Student: The target is an antibiotic biosynthesis monooxygenase from Hyphomonadaceae: MFTVIYRWKLKTGQEEAFRGRWAEATRMIRSRCGSYGSSLFYEADNIWCAIACWPSSEARDDCTREDPVPEKVWEKMRACVEERLPARELTLDTYLWSGEIRENPEASR

The starting antibody Fv, with heavy (HC) and light (LC) chains each numbered sequentially, is: VH: EVQLVESGGGLVQPGRSLKLSCLASGSTFSEYAMKWIRQAPGKGLEWVASIRARTGRTYYADTVKGRFTISRDNARNTLYLQMTSLRSEDTALYYCAASMFERGEEPKDFWGPGTVVTVSS VL: EIVLTQSPTTMAASPGEKVTLNCLASSSVDDVTWYQQKSGASPKLWIYGTSKLASGVPNRFSGSGSGTSYSLAISSMEAEDVATYYCLHAQNPNSRTFGAGTKLELK

Folding the sequences together gives this model.
């Protein structure tokens, strides 16, 4: 499992718009590329963080090079951002969660 | 830049098999998604199959699913299309295409001249 | 499956005329790509991202649209614009569909 942590400082007042644009992009990535999805978190000082999971770094790279989200979606998302902070790329070493983090068919109801 | 040359087309009877090849030269073949697109005489373009650059995951149009197999050999810079249970509806010019999007850049998009497959008794 | 319906099937235009080619999707798509194919040649990428011109495409071309309705326009027809134009969606890896094409002829 390949994980990317993204961080952004948002422009004051743009949080709802960013949430919408981020969700739109994330759903497209999931449907186009088979990512495991992502969660969006609030950190502090209007810094927002997303944790995105992929089967592999190759799967993420294939998606971004072959079936990218339309640039207009990224433009709308960037318009909400004051500063993009450095991302972190992580490879799963040890998994000790109490349940499956990935989508579970039974969880969809 | 990528140059693509298809081969392996020909006249074949219904129900038979044929294997197409596409030789790539120029840029690094392993970085490109590869596709087969066909065009029946006097008709439009139809996507047939795709294979991802890194994972090698394959995708097929419903019209060919179960009969056609796309594969790639990165060491030989060659894309393949194995066609089985051929039908008259498979008669077309078969194009090999390579594509890649770079973030913030124009997509790279290269096509070969195509190879003709004729399925007739 | 999402079907792209291109209209008109054939169009003739005089030099200098404005041309509009339409692409209607059976359900909403995120983006449309246009290809130009001249007689006897392989298709060429013409417009990507709905509205961005590929390298070498004259500024008289434009693309627009959203949802189910997309178009390719030529502000002033020229003889070199004679070709068949195809729209394409790639909504997901299993759903890549070309329209049937619009043949643009010189009148």
């Amino acid at each position: 499992m390949f994980t990317v942590i993204y961080r952004w400082k948002l422009k004051t007042g743009q949080e709802e718009a960013f949430r919408g644009r981020w969700a739109e992009a994330t759903r497209m990535i999931r449907s186009r590329c088979g990512s495991y999805g992502s969660s969006l978190f609030y950190e502090a000082d209007n810094i927002w963080c997303a944790i995105a999971c992929w089967p592999s770094s190759e799967a993420r790279d294939d998606c971004t090079r072959e079936d990218p989200v339309p640039e207009k979606v990224w433009e709308k998302m960037r318009a909400c951002v004051e500063e993009r902070l450095p991302a972190r790329e992580l490879t799963l070493d040890t998994y000790l969660w109490s349940g499956e983090i990935r989508e579970n068919p039974e969880a969809s109801r | 830049e990528v140059q693509l040359v298809e081969s392996g087309g020909g006249l074949v009877q219904p129900g038979r098999s044929l294997k197409l090849s596409c030789l790539a030269s120029g840029s690094t073949f392993s970085e490109y998604a590869m596709k087969w697109i066909r065009q029946a005489p006097g008709k439009g373009l139809e996507w047939v199959a795709s294979i991802r650059a890194r994972t090698g995951r394959t995708y097929y149009a419903d019209t060919v699913k179960g009969r056609f197999t796309i594969s790639r050999d990165n060491a030989r810079n060659t894309l393949y299309l194995q066609m089985t249970s051929l039908r008259s509806e498979d008669t077309a010019l078969y194009y090999c295409a390579a594509s890649m999007f770079e973030r913030g850049e124009e997509p790279k998009d290269f096509w070969g001249p195509g190879t003709v497959v004729t399925v007739s008794s | 499956e999402i079907v792209l319906t291109q209209s008109p099937t054939t169009m003739a235009a005089s030099p200098g005329e404005k041309v509009t080619l339409n692409c209607l999707a059976s359900s909403s798509v995120d983006d449309v790509t246009w290809y130009q194919q001249k007689s006897g040649a392989s298709p060429k990428l013409w417009i990507y991202g709905t509205s961005k011109l590929a390298s070498g495409v004259p500024n008289r071309f434009s693309g627009s649209g959203s949802g189910t309705s997309y178009s390719l326009a030529i502000s002033s027809m020229e003889a070199e614009d004679v070709a068949t134009y195809y729209c394409l969606h790639a909504q997901n890896p299993n759903s890549r569909t070309f329209g049937a094409g619009t043949k643009l002829e010189l009148k």

Tutor: All structures and binding outcomes here are computed rather than measured.

Student: HC Ala33 rests against target Glu66, while HC Thr55 touches target Glu58 and Ala59 and hydrogen-bonds to Asp62. With HC Ala33Glu and Thr55Asn, which way would binding move?

Tutor: Sharply downward, by prediction, so the start remains the working design. No reliable bound arrangement emerges. A glutamate beside target Glu66 may be repelled, but either replacement could be responsible.

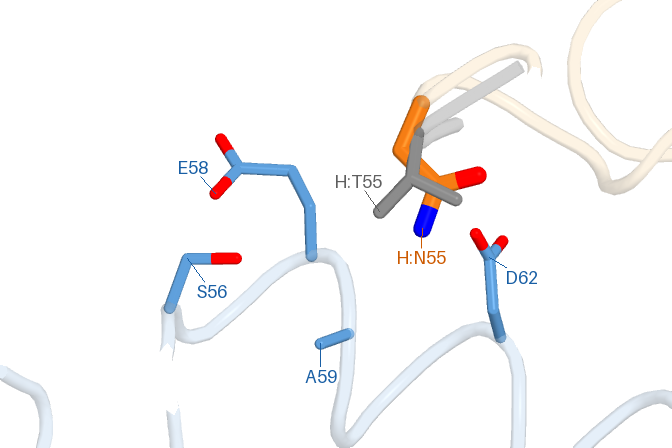
HC Thr55Asn is overlaid on the working pose near target Glu58, Ala59 and Asp62, with the old side chain gray, the new one orange and target residues blue. The close-ups each come from a single predicted structure, whose polar contacts are dashed; the text goes by what most predictions agree on, which may be fewer bonds.

Student: HC Phe101 lies against target Arg65, Glu66 and Pro68, bonding backbone to backbone with Arg65. LC Arg96 forms a salt bridge with target Asp67. How would binding shift with HC Phe101Pro and LC Arg96Thr?

Tutor: It is predicted to weaken greatly, and the mutant cannot be placed with confidence. Proline lacks a backbone NH and threonine lacks a positive charge, so both interactions may suffer.

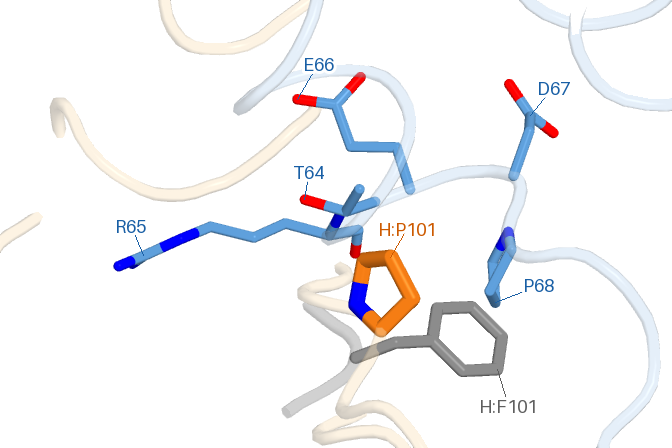
HC Phe101Pro is overlaid on the working pose beside target Arg65, Glu66 and Pro68.

Student: HC Arg54 touches target Glu58 and Asp62, near the like-charged Arg65. LC Asp30 touches target Met28 and Pro70 and pairs with Arg32. Do HC Arg54Asn and LC Asp30Tyr make the binder less sticky?

Tutor: Yes, less sticky in the prediction. HC Asn54 keeps those contacts and adds a hydrogen bond to target Asp62. LC Tyr30 still touches target Met28 and Pro70, but trades the salt bridge for a backbone hydrogen bond with Lys72. The new bonds may not repay the lost charge attraction.

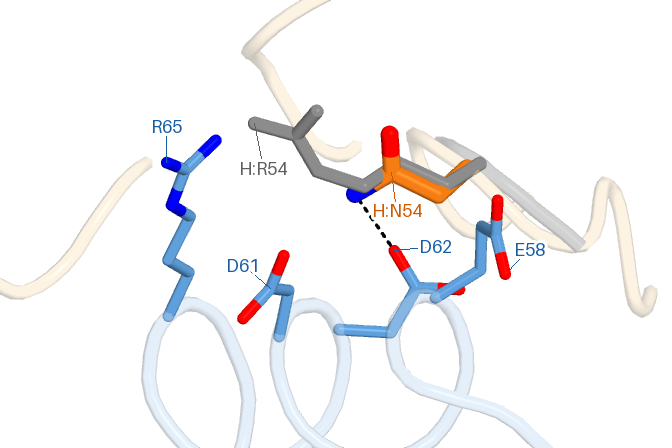
HC Arg54Asn is shown with target Glu58, Asp61, Asp62 and Arg65.

Student: HC Arg54 and Thr55 both hydrogen-bond to target Asp62. What do HC Arg54Tyr and Thr55His do to affinity?

Tutor: They reduce predicted affinity severely, leaving no trustworthy pose. Neighboring rings may be too bulky where this loop, CDR-H2, meets the target helix.

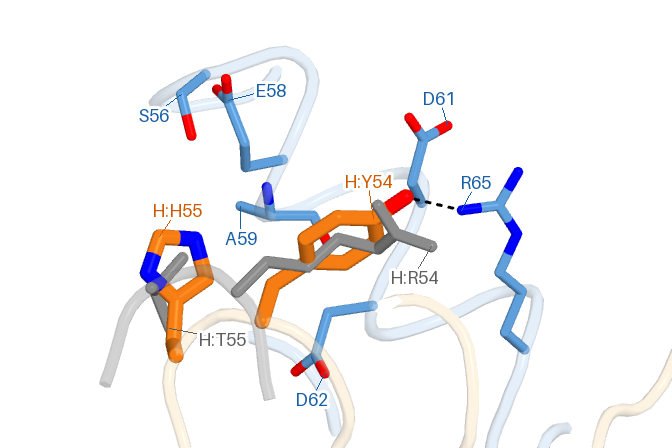
HC Arg54Tyr and Thr55His are shown with target Glu58, Ala59, Asp62 and Arg65.

Student: HC Arg52 forms salt bridges with target Glu66 and Asp67, touches Asp62 and bonds to the Arg32 backbone. HC Phe101 also touches target Glu66. If I introduce HC Arg52Asn and Phe101Leu, what happens?

Tutor: Computed binding decreases steeply, and the new contacts are uncertain. Asparagine cannot balance the acidic patch, a plausible cause, although losing the aromatic ring could also matter.

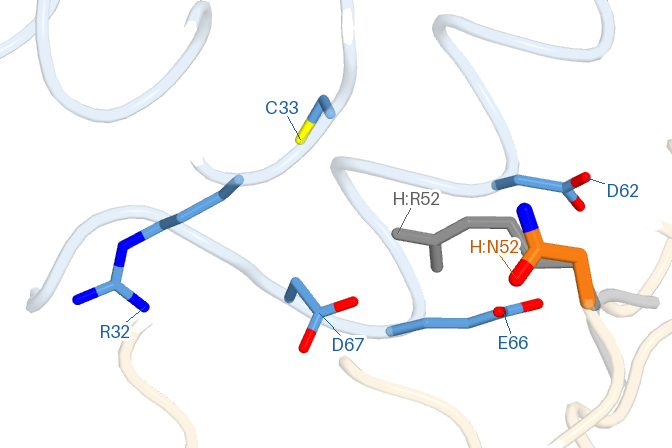
HC Arg52Asn is overlaid on the working pose near target Arg32, Glu66 and Asp67.

Student: HC Ala33 sits against target Glu66, and LC Asn92 only grazes target Ser31 and Arg32. Suppose the working design acquires HC Ala33Asn and LC Asn92Leu: where does binding go?

Tutor: Far downward, the prediction says, with no dependable placement. Asparagine might crowd target Glu66, but there are no new contacts to confirm that.

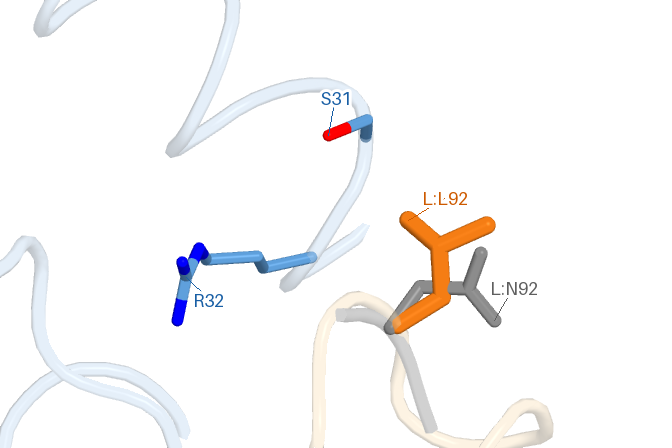
LC Asn92Leu is overlaid on the working pose beside target Ser31 and Arg32.

Student: HC Arg52 pairs with target Glu66 and Asp67, and HC Phe101 holds the backbone of target Arg65. How would binding respond to HC Arg52His and Phe101Pro?

Tutor: It is expected to weaken drastically, and no convincing complex forms. Histidine is shorter and mostly neutral, so it probably cannot keep the salt bridges, while proline may distort CDR-H3.

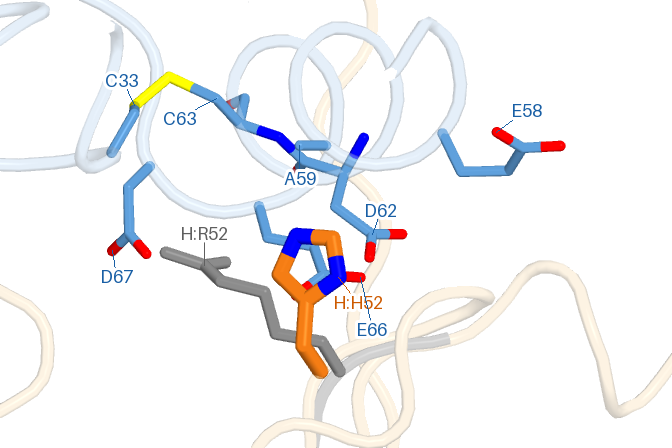
HC Arg52His is overlaid on the working pose near target Asp62, Glu66 and Asp67.

Student: HC Arg52 and Thr55 both contact target Asp62. Is the binder less sticky with HC Arg52Tyr and Thr55Ala?

Tutor: Yes, far less as modelled, and its position is unresolved. The mutant gives up both arginine's charge and threonine's hydroxyl, which likely suit this acidic surface.

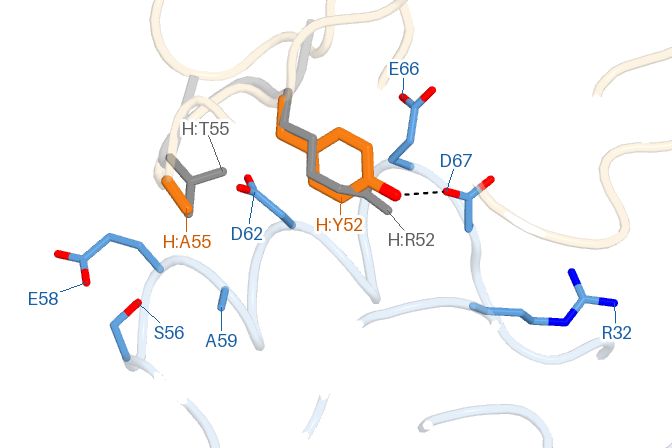
HC Arg52Tyr and Thr55Ala are shown with target Glu58, Asp62, Glu66 and Asp67.

Student: HC Arg54 leans on target Glu58 and Asp62, and HC Met100 on target Arg65. How do HC Arg54Gly and Met100Leu affect affinity?

Tutor: They cut computed affinity heavily, without a credible pose to explain why. Glycine may loosen CDR-H2, or branched leucine may fit less well than flexible methionine.

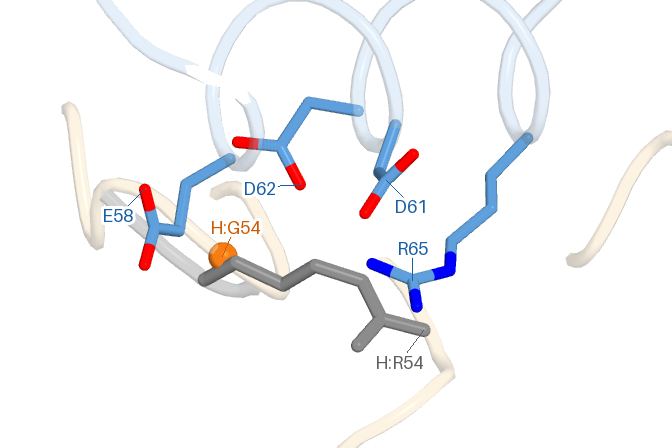
HC Arg54Gly is shown with target Glu58, Asp61, Asp62 and Arg65.

Student: HC Ala33 contacts target Glu66, while LC Lys52 just brushes target Glu71 and Glu75. What happens if I introduce HC Ala33Ser and LC Lys52Arg?

Tutor: Predicted binding decreases greatly, so the working design is still the start. HC Ser33 keeps touching target Glu66, and LC Arg52 meets target Glu71 and forms a salt bridge with Glu75. These contacts look favorable and do not explain the drop.

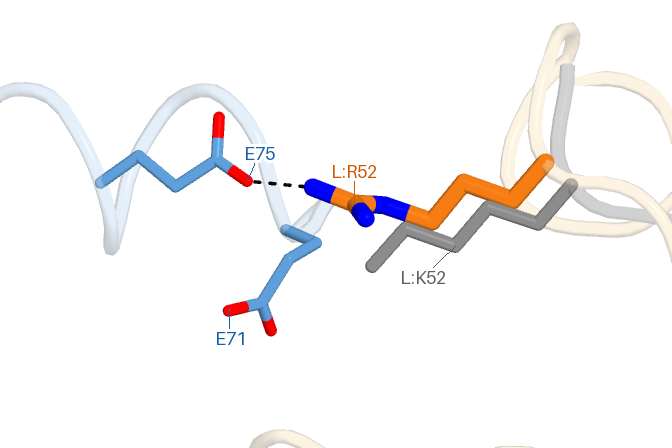
LC Lys52Arg is shown with target Glu71 and Glu75.

Student: HC Gly56 has no lasting contact with the target, and HC Met100 lies against target Arg65. Which direction would binding take with HC Gly56Lys and Met100Asp?

Tutor: Upward, by prediction, and both replacements join the working design. HC Asp100 forms a salt bridge with target Arg65, while HC Lys56 only skims target Asp62. HC Arg54 also gains salt bridges to target Asp62 and Glu66, though HC Arg103 approaches the like-charged target Arg78. Charge pairing with Arg65 is a likely benefit, but neither replacement is tested alone.

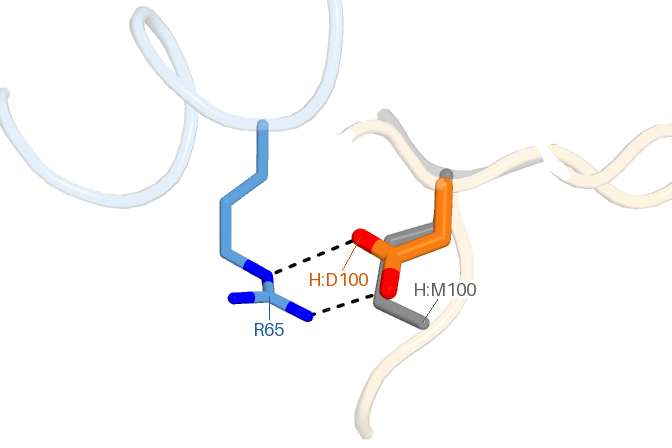
HC Met100Asp is shown with target Arg65.

Student: HC Arg57 makes no consistent target contact, and LC Arg96 pairs with target Asp67. How would binding shift if this new working design took on HC Arg57Pro and LC Arg96Ser?

Tutor: Modelled binding weakens sharply, with no clear docking arrangement. Serine cannot supply the salt bridge, and proline might bend CDR-H2 even without touching the target.

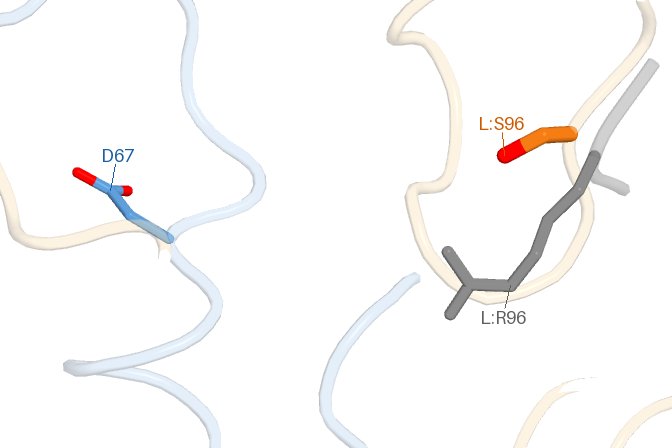
LC Arg96Ser is shown with target Asp67.

Student: HC Ala33 still touches target Glu66. HC Arg103 rests on target Trp74, near the positive Arg78 and Arg84. Do HC Ala33Ser and Arg103Glu make the binder less sticky?

Tutor: Yes, much less, as computed. HC Ser33 adds a hydrogen bond to target Glu66, but HC Glu103 finds no stable partner. HC Arg54 loses its bridge to target Glu66, and HC Phe101 its packing against target Arg65. Contact with the tryptophan may matter more than relieving repulsion, though the serine appears in both this and an earlier large drop.

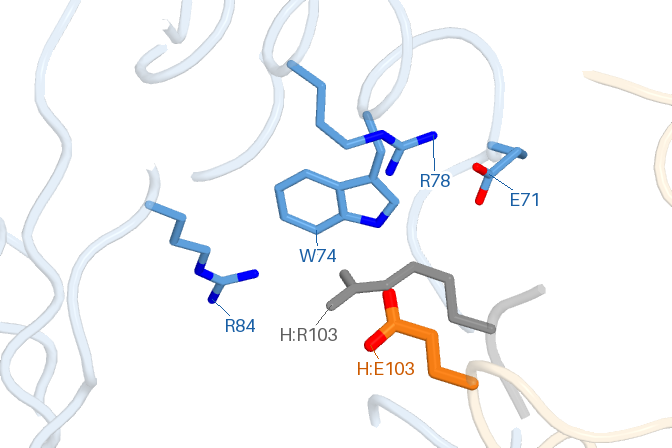
HC Arg103Glu is shown with target Glu71, Trp74, Arg78 and Arg84.

Student: HC Arg52 bridges to target Glu66 and Asp67, and LC Lys52 now pairs with target Glu75. What do HC Arg52Asp and LC Lys52Asn do to affinity?

Tutor: They lower expected affinity enormously, so the working design stands. The pose is uncertain, but aspartate would bring negative charge to an acidic patch, and asparagine would forfeit the lysine's salt bridge.

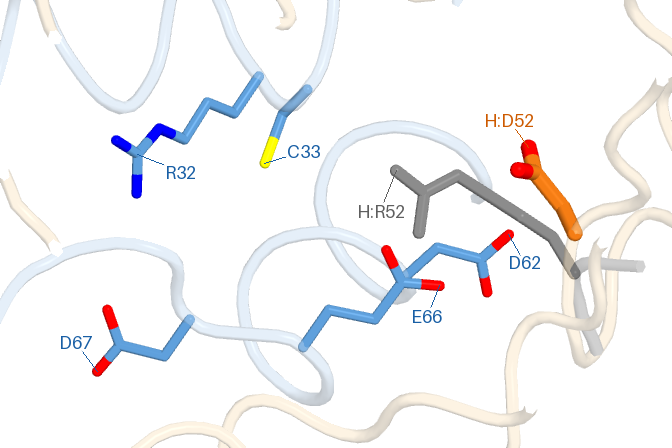
HC Arg52Asp is shown with target Arg32, Asp62, Glu66 and Asp67.

Student: HC Ala33 sits against target Glu66, and LC Pro93 against target Arg32. If I bring in HC Ala33Gly and LC Pro93Glu, what happens to binding?

Tutor: Predicted binding increases, and both replacements are kept. HC Gly33 scarcely reaches target Glu66. LC Glu93 touches target Arg32 and Cys33 and bonds backbone to backbone with Ser31, which also gains a backbone hydrogen bond with LC Gln91. Salt bridges disappear between HC Arg54 and target Glu66, and between LC Asp30 and target Arg32. Removing proline may free CDR-L3 for backbone bonding, though glycine could contribute too.

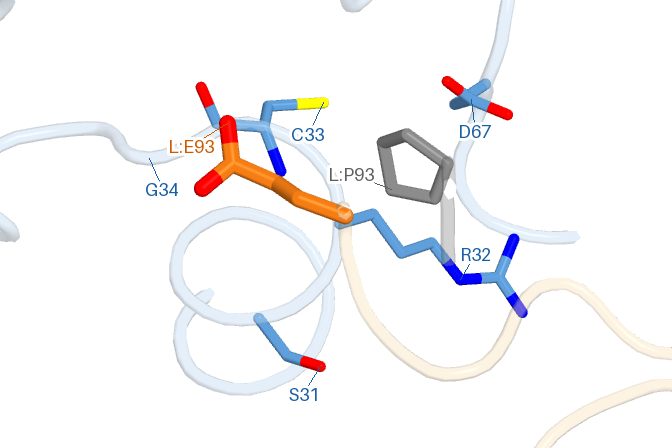
LC Pro93Glu is shown with target Ser31, Arg32 and Cys33.

Student: Which design is best overall?

Tutor: The one carrying HC Ala33Gly, Gly56Lys and Met100Asp with LC Pro93Glu. It is predicted to bind far better than the start, with moderate confidence in its interface: VH: EVQLVESGGGLVQPGRSLKLSCLASGSTFSEYGMKWIRQAPGKGLEWVASIRARTKRTYYADTVKGRFTISRDNARNTLYLQMTSLRSEDTALYYCAASDFERGEEPKDFWGPGTVVTVSS VL: EIVLTQSPTTMAASPGEKVTLNCLASSSVDDVTWYQQKSGASPKLWIYGTSKLASGVPNRFSGSGSGTSYSLAISSMEAEDVATYYCLHAQNENSRTFGAGTKLELK

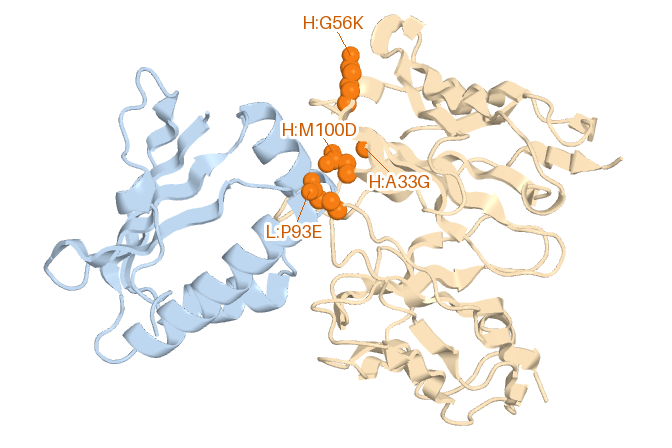
The final complex shows the target in pale blue, the binder in pale orange and side chains that differ from the start as orange spheres.

Student: What does this target want from a binder?

Tutor: The predictions favor long, positive side chains facing target Asp62, Glu66 and Asp67, supplied by HC Arg52, HC Arg54 and LC Arg96, with the small hydroxyl-bearing HC Thr55 alongside. Target Arg65 suits acidic partners: HC Glu31, Asp100 and Glu102. Aromatic HC Phe101 covers target Pro68, HC Arg103 meets target Glu71 and Trp74, and LC Lys52 pairs with target Glu75. Backbone bonding from LC positions 91 and 93 to target Ser31 also appears welcome.

They disfavor removing those arginines, enlarging HC position 33 beyond alanine, putting rings at HC 54 and 55, or placing proline at HC 57 or 101. Because every mutant pairs replacements, each single-position preference remains an inference.